User: The target is an Actinomycetes carrier domain-containing protein: MMAIERLCELPPAERRAGLEDLVVAEFKTTLMMADDEDLPFDMSYFELGFTSLGITEVKERLETQLGRSVSTNVLFNSPTMERLIAYLADEVLADIFGSMPVDERDTSP

The starting antibody Fv is: VH: QVQLVQSGAEVKKPGASVKVSCKASGYTFTDYDLHWVRQAPGQGLEWMGYIDPLLGTAKYNEKFRGKATMTSDTSASTAYMELSSLRSDDTAVYYCARETTRPQIFDYWGQGTTVTVSS VL: DIVMTQSPSTLSASVGDRVTITCKASQDIGTLLAWYQQKPGKAPKLLISDASSLESGVPSRFSGSGSGTEFTLTISSLQPDDFATYFCQQRFNLPTTFGQGTKLEIK

Co-folded model of the target and the binder:
């Protein structure tokens, strides 16, 4: 099952967390981290020892999982998990993370 | 001001190879992937793959794996596509196109390169 | 692969006419559809992204609509510059695929 299909099966409110888990898993695989190790979302992954080869591997795995191209420019110029996840949600997967309906926003606290 | 300028038309015999170039200007070459799209005579558009000029890596439509080889030269701001073992059904116009950060949106296109394969 | 089917294949119209071109996807693609214009001997030009988002510099007489599997491109008042072939494109999944085209001809 493609990751997009799995994300679409989640309730809309849970999709962001599902995307975060996907991205974290791909980065941990590349750095050979244990599942329970912390991967900071707001630190540059280049400061964590991530290399150009590692970026290629993450890009390729994300593209395979999502069935869509992922911008290398974003990976380099926005080199944090937080910014990458926002890019994926807002631009790559906008169709499943699009604008919240106005009525839903109006009823939120 | 963004411009993609492709190499000129080619006439080839079956079994030959051809290398098409696409020179980019007006933007930072490594910021965007360059895609290749073909259009056979009287036909629609068919996506072939892309070159990532920052990483130097390519991704191919499986239909063209082994037929097409996509590369780039960052110092020349130029992408290349080589077609091998040409057949008459490889006759087409070949376009390069720049992808935005949104997947598969192509905002600028080269003028096209006609490749004719005839015996 | 996702198959994109356009209709009609050829459309004859006069300057000032309102024209509509339809594109159908073989599966639900949400709003991830683009429209391109191609004049003879020229490269395609992006008109509309994400089903309905008009690209900068494209005349406001062009509009797009639809979601899921069925999409339309509309030209509200046809101008001489609009006679061309129009392609839809799905960007939902790689390989990205195009419709076979609709040739808009002068009547």
């Amino acid at each position: 099952m493609m990751a997009i299909e799995r994300l679409c099966e989640l309730p809309p409110a849970e999709r962001r967390a599902g995307l975060e888990d996907l991205v974290v898993a791909e980065f941990k695989t590349t750095l050979m981290m244990a599942d329970d190790e912390d991967l900071p979302f707001d630190m540059s992954y280049f400061e964590l020892g991530f290399t150009s080869l590692g970026i290629t591997e993450v890009k390729e795995r994300l593209e395979t999982q999502l069935g869509r191209s992922v911008s290398t420019n974003v990976l380099f110029n926005s080199p944090t998990m937080e910014r990458l996840i926002a890019y994926l949600a807002d631009e790559v997967l906008a169709d499943i993370f699009g604008s919240m309906p106005v009525d839903e926003r109006d009823t939120s606290p | 001001q963004v411009q993609l300028v492709q190499s000129g038309a080619e006439v080839k015999k079956p079994g030959a190879s051809v290398k098409v170039s696409c020179k980019a200007s007006g933007y930072t070459f490594t910021d965007y992937d360059l895609h290749w799209v073909r259009q056979a005579p009287g036909q629609g558009l068919e996506w072939m793959g892309y070159i990532d000029p920052l990483l130097g890596t390519a991704k191919y439509n499986e239909k063209f794996r082994g037929k097409a080889t996509m590369t780039s030269d960052t110092s020349a701001s130029t992408a290349y596509m080589e077609l091998s073992s040409l057949r008459s059904d490889d006759t087409a116009v070949y376009y390069c196109a720049r992808e935005t950060t949104r997947p598969q949106i192509f905002d600028y296109w080269g003028q096209g390169t006609t490749v004719t394969v005839s015996s | 692969d996702i198959v994109m089917t356009q209709s009609p294949s050829t459309l004859s119209a006069s300057v000032g006419d309102r024209v509509t071109i339809t594109c159908k996807a073989s599966q639900d693609i949400g709003t991830l559809l683009a429209w391109y214009q191609q004049k003879p001997g020229k490269a395609p030009k992006l008109l509309i992204s994400d089903a309905s988002s008009l690209e900068s510099g494209v005349p406001s007489r062009f509009s797009g609509s639809g979601s899921g599997t069925e999409f339309t491109l509309t030209i509200s008042s046809l101008q001489p510059d609009d006679f061309a072939t129009y392609f839809c494109q799905q960007r939902f999944n790689l390989p990205t695929t195009f419709g076979q085209g609709t040739k808009l001809e002068i009547k």

Reply: All structures and binding effects discussed here are predicted by computation, not measured.

User: Numbering each chain sequentially, with H: for heavy, L: for light and target residues unprefixed, what do H:p.Asp31Glu, H:p.Asp33Pro, H:p.Leu54Val and H:p.Glu99His do together?

Reply: They cause a large predicted loss. In the parent sequence, H:Asp31 touches Asn73, H:Asp33 forms a salt bridge with Lys59, H:Leu54 lies against Thr72 and Phe76, and H:Glu99 hydrogen-bonds to Ser69. The mutant cannot be placed reliably, and no single substitution can be blamed.

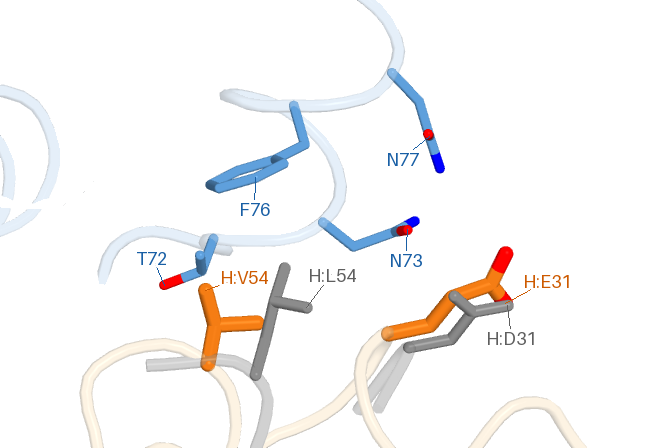
H:p.Leu54Val and H:p.Asp31Glu are overlaid on the parent pose, old side chains gray and new orange, with target Thr72, Asn73 and Phe76 blue. Each close-up shows one of several predicted models, with close polar atoms joined by dashes; the text counts only contacts that most of the models share.

User: What about H:p.Arg102Lys?

Reply: The modelled interaction gets much weaker. H:Arg102, in CDR-H3, rests against Glu91, whereas the lysine mutant has no dependable binding arrangement. Both are positive, so arginine's broad, flat end may matter beyond its charge.

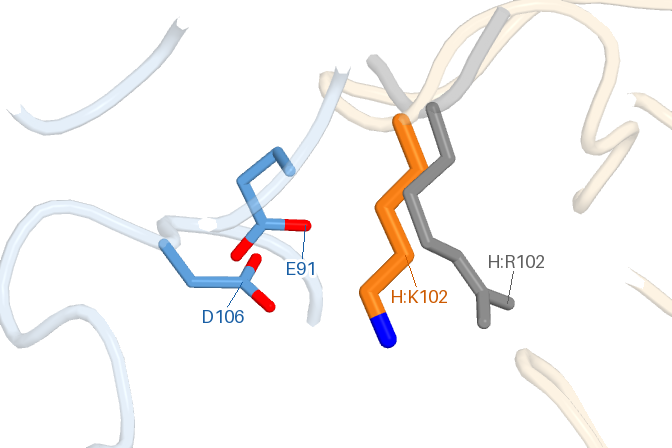
H:p.Arg102Lys is shown with target Glu91 and Asp106.

User: How do H:p.Thr101Leu, L:p.Leu32Ala, L:p.Phe92Tyr and L:p.Leu94Ile fare?

Reply: They give a predicted gain, and this mutant becomes the parent sequence. H:Leu101 leans on Glu91, giving up threonine's Ser71 contact and hydrogen bonds to Tyr87 and Glu91. L:Ala32 still meets Asp95. L:Tyr92 and L:Ile94 keep their backbone hydrogen bonds to Arg68 and Gly67 respectively, and the tyrosine also reaches Ile4.

Elsewhere, H:Arg102 gains a Glu91 salt bridge and an Ala94 contact, and L:Thr31 bonds to the Asp95 backbone. These may outweigh the lost links from H:Tyr50 to Glu63 and H:Asp52 to Lys59, though no substitution earns separate credit.

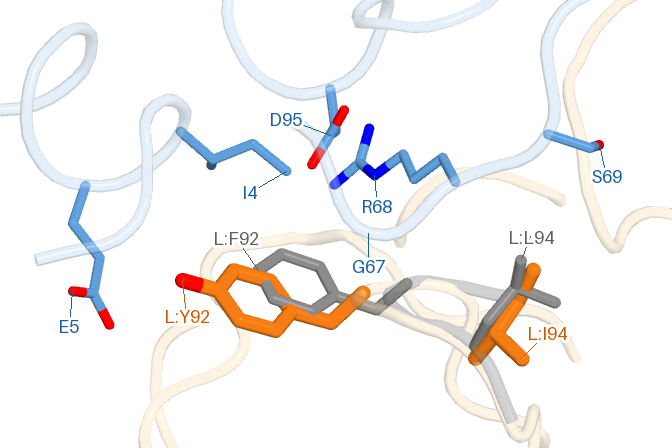
L:p.Phe92Tyr and L:p.Leu94Ile appear with target Ile4, Gly67 and Arg68.

User: What does H:p.Glu99Val do?

Reply: It is expected to hurt. Valine cannot make glutamate's hydrogen bond from CDR-H3 to Ser69 and finds no lasting contact instead, which probably explains the loss. The L:Thr31 bond to Asp95 also disappears.

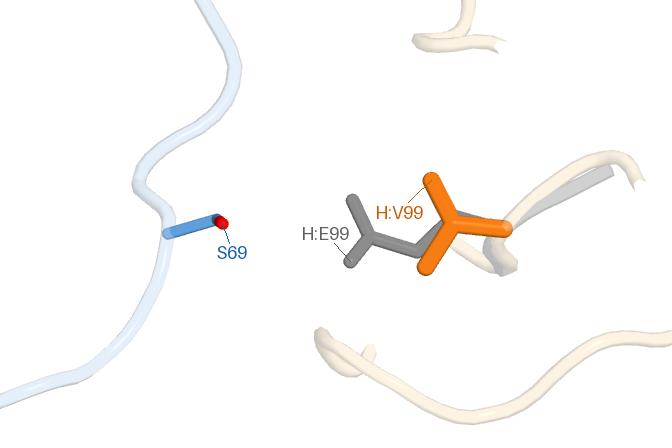
H:p.Glu99Val is shown with target Ser69.

User: And H:p.Pro103Leu with L:p.Asp50Asn?

Reply: The predicted loss is large. H:Pro103 nestles against Arg68, Ser69 and Val92, while L:Asp50 in CDR-L2 touches the similarly charged Asp95. Losing proline's rigidity may outweigh any relief of repulsion, but the mutant's placement is too uncertain to tell.

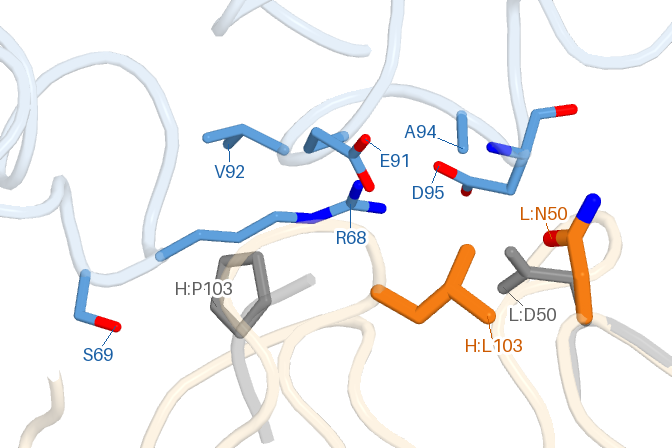
H:p.Pro103Leu and L:p.Asp50Asn are overlaid on the parent pose with target Arg68, Val92 and Asp95.

User: What happens with L:p.Glu55Gln?

Reply: Predicted binding is essentially unchanged, so the parent sequence stays. This CDR-L2 glutamate has no stable target partner, and glutamine only grazes Asp103, suggesting a peripheral position. L:Ala32 loses its Asp95 contact without evident cost.

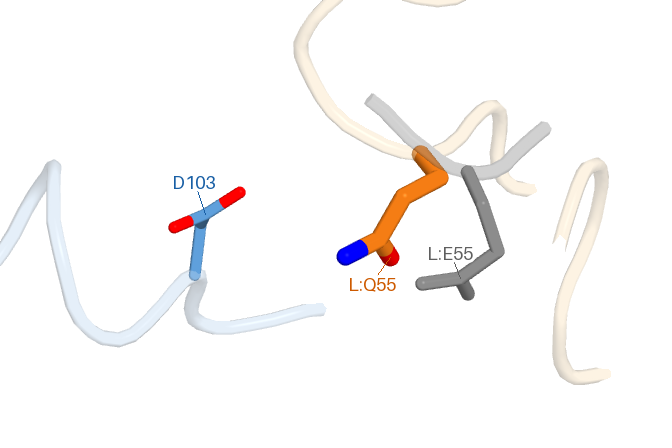
L:p.Glu55Gln appears with target Asp103.

User: And L:p.Arg91Tyr?

Reply: This is expected to hurt badly. L:Arg91 in CDR-L3, although near the positive Arg68, forms a salt bridge with Asp95 and a hydrogen bond to the Val92 backbone. With tyrosine, no convincing complex emerges, perhaps because a neutral ring serves those oxygens poorly.

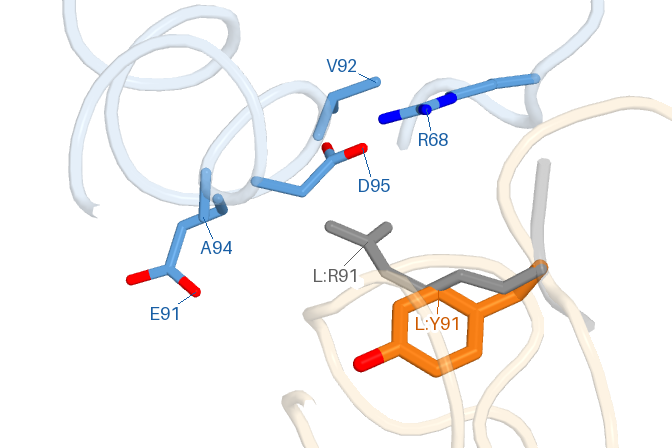
L:p.Arg91Tyr is shown with target Arg68, Val92 and Asp95.

User: What of H:p.Thr30Ile, H:p.Leu54Ile, H:p.Leu55Val and L:p.Tyr92Thr?

Reply: Together they make the modelled interaction far weaker. In the parent sequence, H:Thr30 brushes Asn73, the two CDR-H2 leucines cover Lys59, Thr72 and Asn73, and L:Tyr92 meets Ile4 and Arg68. Side chains branching nearer the backbone may fit poorly, but the new contacts are unresolved.

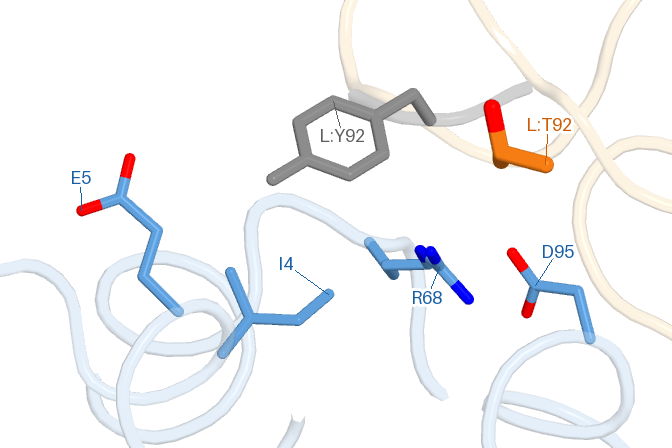
L:p.Tyr92Thr appears with target Ile4 and Arg68.

User: How about H:p.Pro103Arg with L:p.Tyr92Phe?

Reply: A large loss is predicted. H:Arg103 hydrogen-bonds to Ser69 and lies along Val70 and Ser71, abandoning proline's contacts with Arg68 and Val92. Packing also goes between H:Asp31 and Asn73, H:Leu101 and Glu91, and H:Arg102 and Ala94. L:Phe92 keeps tyrosine's contacts, so suspicion falls on the proline replacement, without proof.

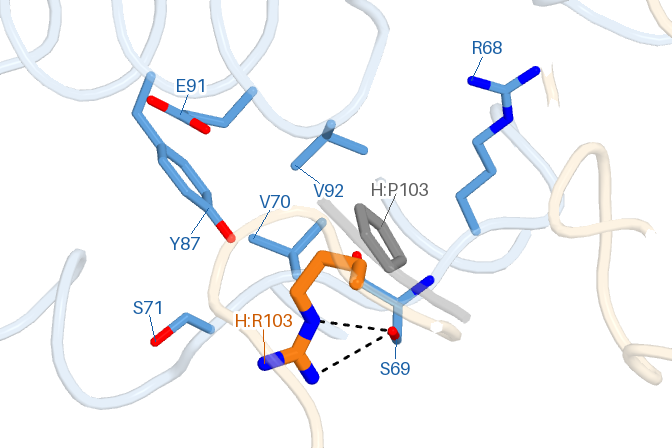
H:p.Pro103Arg is shown with target Ser69, Val70 and Ser71.

User: What follows from H:p.Asp31Leu, H:p.Asp52Ser, H:p.Arg102Ser and L:p.Asn93Tyr?

Reply: They are expected to hurt greatly. Beforehand, H:Asp31 touches Asn73, H:Asp52 bonds to Thr72, H:Arg102 engages Glu91 and Ala94, and L:Asn93 skims Met2 and Gly67. The mutant's position is unclear, but serine cannot retain the Glu91 salt bridge, one possible cause among several.

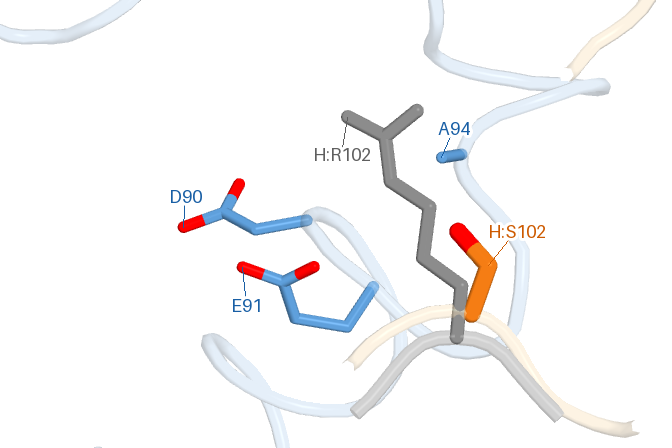
H:p.Arg102Ser is overlaid on the parent pose with target Glu91 and Ala94.

User: And H:p.Glu99Ile, H:p.Gln104Gly, L:p.Arg91Ser and L:p.Asn93Arg?

Reply: The modelled interaction becomes much weaker, with no trustworthy geometry. H:Gln104 and L:Asn93 make only glancing contacts, but the H:Glu99 bond to Ser69 and the L:Arg91 links to Val92 and Asp95 plausibly matter, since replacing either residue alone also brings a predicted loss.

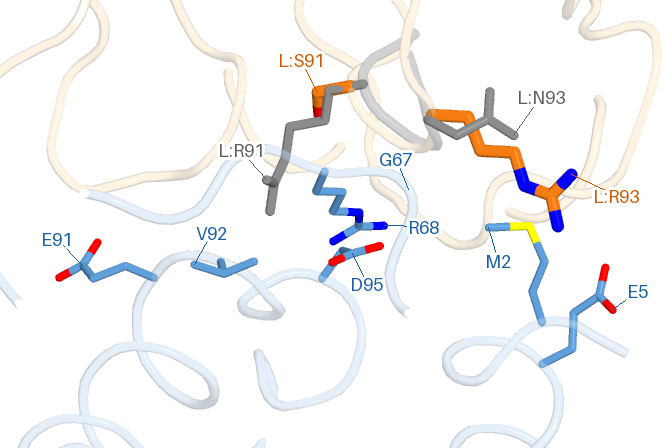
L:p.Arg91Ser and L:p.Asn93Arg are overlaid on the parent pose with target Gly67, Val92 and Asp95.

User: What does H:p.Leu54Met do?

Reply: It is expected to help, and joins the parent sequence. Methionine sits against Thr72 and Asn73 as leucine does, while the H:Leu101 backbone gains a hydrogen bond to Tyr87. A flexible, unbranched side chain in CDR-H2 may let the heavy chain settle more comfortably.

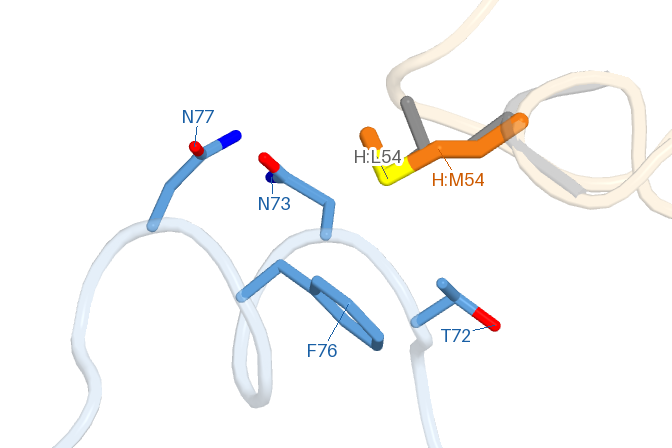
H:p.Leu54Met appears with target Thr72 and Asn73.

User: What about L:p.Gly30Leu with L:p.Asn93Arg?

Reply: The modelled interaction gets stronger, and both substitutions are carried forward. Where glycine offers no steady contact, L:Leu30 in CDR-L1 reaches Cys8 and Asp95. L:Arg93 touches Gly67 more lightly than asparagine, and L:Arg91 trades its Asp95 salt bridge for a hydrogen bond to the Glu91 backbone. Added packing is a plausible explanation, though leucine's share is not isolated.

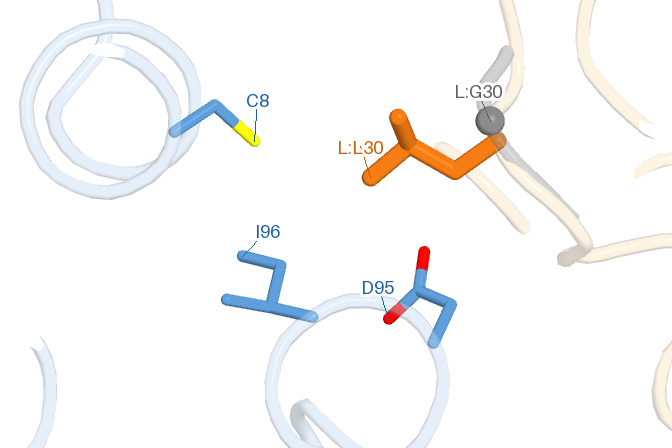
L:p.Gly30Leu is shown with target Cys8 and Asp95.

User: How do H:p.Leu55Ile and L:p.Arg91Tyr fare?

Reply: They bring a large predicted loss. H:Ile55 only skims Thr56, Lys59 and Thr72, where leucine rests on the latter two. L:Tyr91 lacks arginine's bonds to the Glu91 and Val92 backbones, and H:Pro103 loses Arg68. The tyrosine probably contributes, given its earlier effect alone.

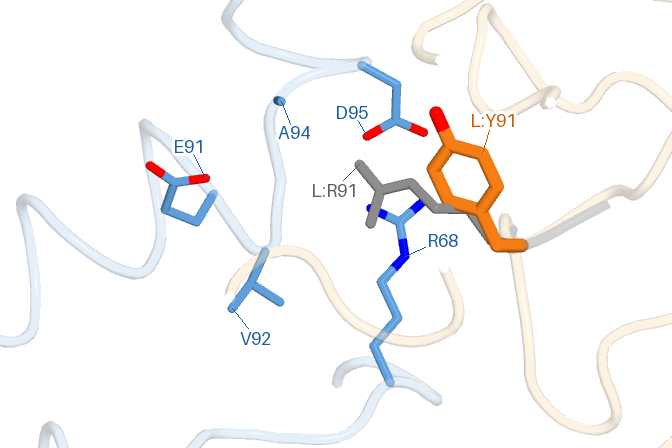
L:p.Arg91Tyr appears with target Arg68, Glu91 and Val92.

User: And H:p.Asp52Asn?

Reply: A loss is predicted. Asparagine keeps the hydrogen bond to Thr72, but neighbouring H:Met54 loses Asn73. The negative charge may be useful near Lys59, although the direct contacts do not explain the difference.

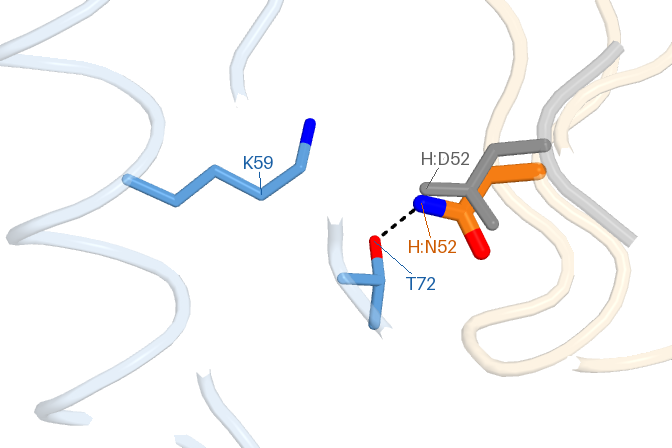
H:p.Asp52Asn is shown with target Lys59 and Thr72.

User: What happens with H:p.Asp31Thr and L:p.Tyr92Gln?

Reply: The modelled interaction gets far weaker. H:Thr31 in CDR-H1 has a looser hold on Asn73. L:Gln92 hydrogen-bonds to Arg68 but lacks tyrosine's backbone bond and Ile4 packing, and L:Arg91 loses its Glu91 bond. A new L:Leu30 contact with Ile96 and an L:Arg93 salt bridge to Glu5 apparently cannot compensate.

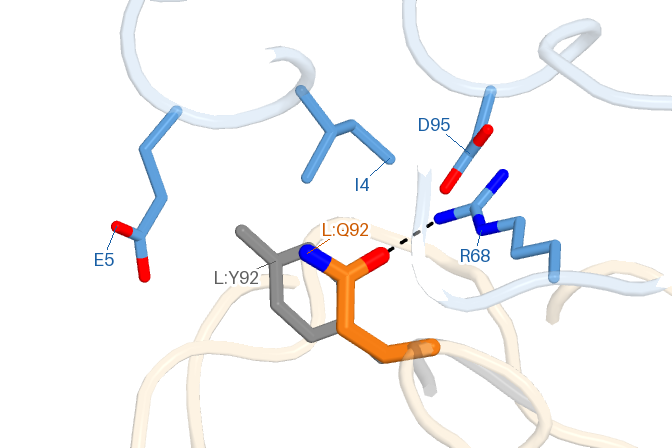
L:p.Tyr92Gln appears with target Ile4, Glu5 and Arg68.

User: What of H:p.Asp52Pro with H:p.Leu55Tyr?

Reply: The pair is expected to hurt severely. Proline forfeits the Thr72 hydrogen bond, and tyrosine meets Ser52 and Phe76 instead of Lys59 and Thr72. Although H:Tyr50 gains bonds to Lys59 and Glu63, H:Met54 leaves Thr72 and Asn73 and L:Leu30 leaves Cys8, suggesting a disturbed fit.

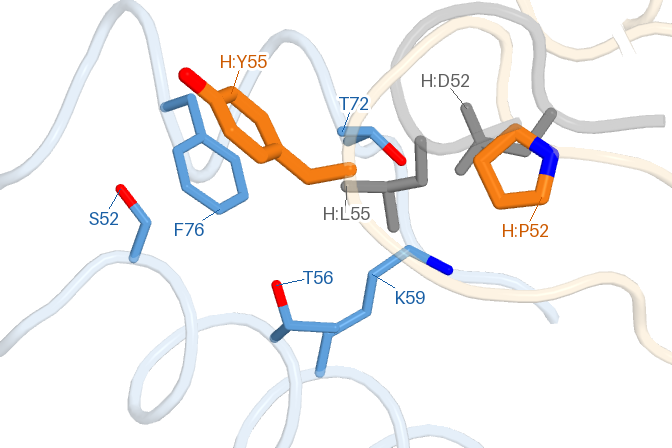
H:p.Leu55Tyr and H:p.Asp52Pro are shown with target Ser52, Lys59, Thr72 and Phe76.

User: And L:p.Leu30Tyr with L:p.Arg91Tyr?

Reply: The result is a large predicted loss. L:Tyr30 keeps Cys8 but loses Asp95, and L:Tyr91 finds no lasting partner in place of Glu91 and Val92. L:Arg93 picks up Met2. The outcome fits a need for arginine at L:91, leaving the effect of L:Tyr30 uncertain.

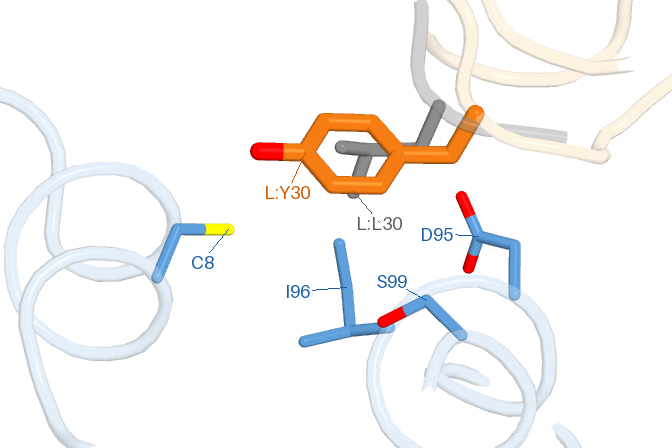
L:p.Leu30Tyr appears with target Cys8 and Asp95.

User: Which design is best overall?

Reply: It combines H:p.Leu54Met, H:p.Thr101Leu, L:p.Gly30Leu, L:p.Leu32Ala, L:p.Phe92Tyr, L:p.Asn93Arg and L:p.Leu94Ile, giving a large predicted gain over the start and a confidently modelled interface.

Its sequence is: VH: QVQLVQSGAEVKKPGASVKVSCKASGYTFTDYDLHWVRQAPGQGLEWMGYIDPMLGTAKYNEKFRGKATMTSDTSASTAYMELSSLRSDDTAVYYCARETLRPQIFDYWGQGTTVTVSS VL: DIVMTQSPSTLSASVGDRVTITCKASQDILTALAWYQQKPGKAPKLLISDASSLESGVPSRFSGSGSGTEFTLTISSLQPDDFATYFCQQRYRIPTTFGQGTKLEIK

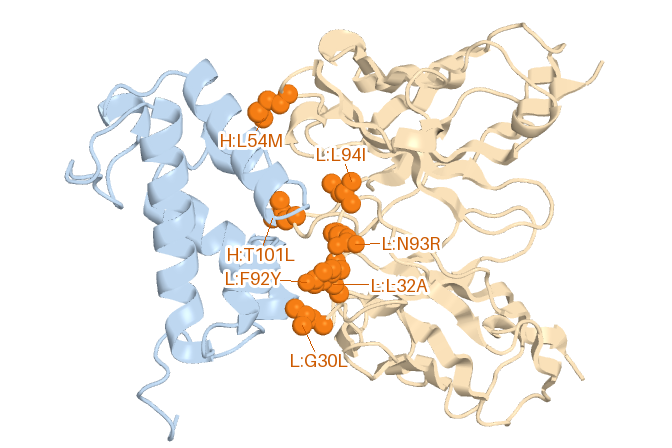
The whole complex shows the target pale blue and the binder pale orange, with side chains differing from the start as orange spheres.

User: What does this target want from a binder?

Reply: The predictions favor polar anchors surrounded by nonpolar packing. Single substitutions support arginine at H:102 against Glu91, arginine at L:91 for the Glu91 and Val92 backbones, glutamate at H:99 for Ser69, aspartate at H:52 by Thr72, and flexible methionine at H:54 over Thr72 and Asn73.

Combined substitutions suggest, less firmly, proline at H:103 against Arg68 and Val92, an aromatic ring at L:92 by Ile4, leucine at H:55 by Lys59 and Thr72, and leucine at L:30 by Cys8. CDR-L3 backbone bonds to Gly67 and Arg68 persist in the best design.

The predictions argue against neutralizing the anchors, putting bulk in place of H:Pro103, or assuming that similar residues, such as lysine and arginine, are interchangeable. Extra hydrogen bonds or salt bridges are no guarantee of a predicted gain when established packing is lost.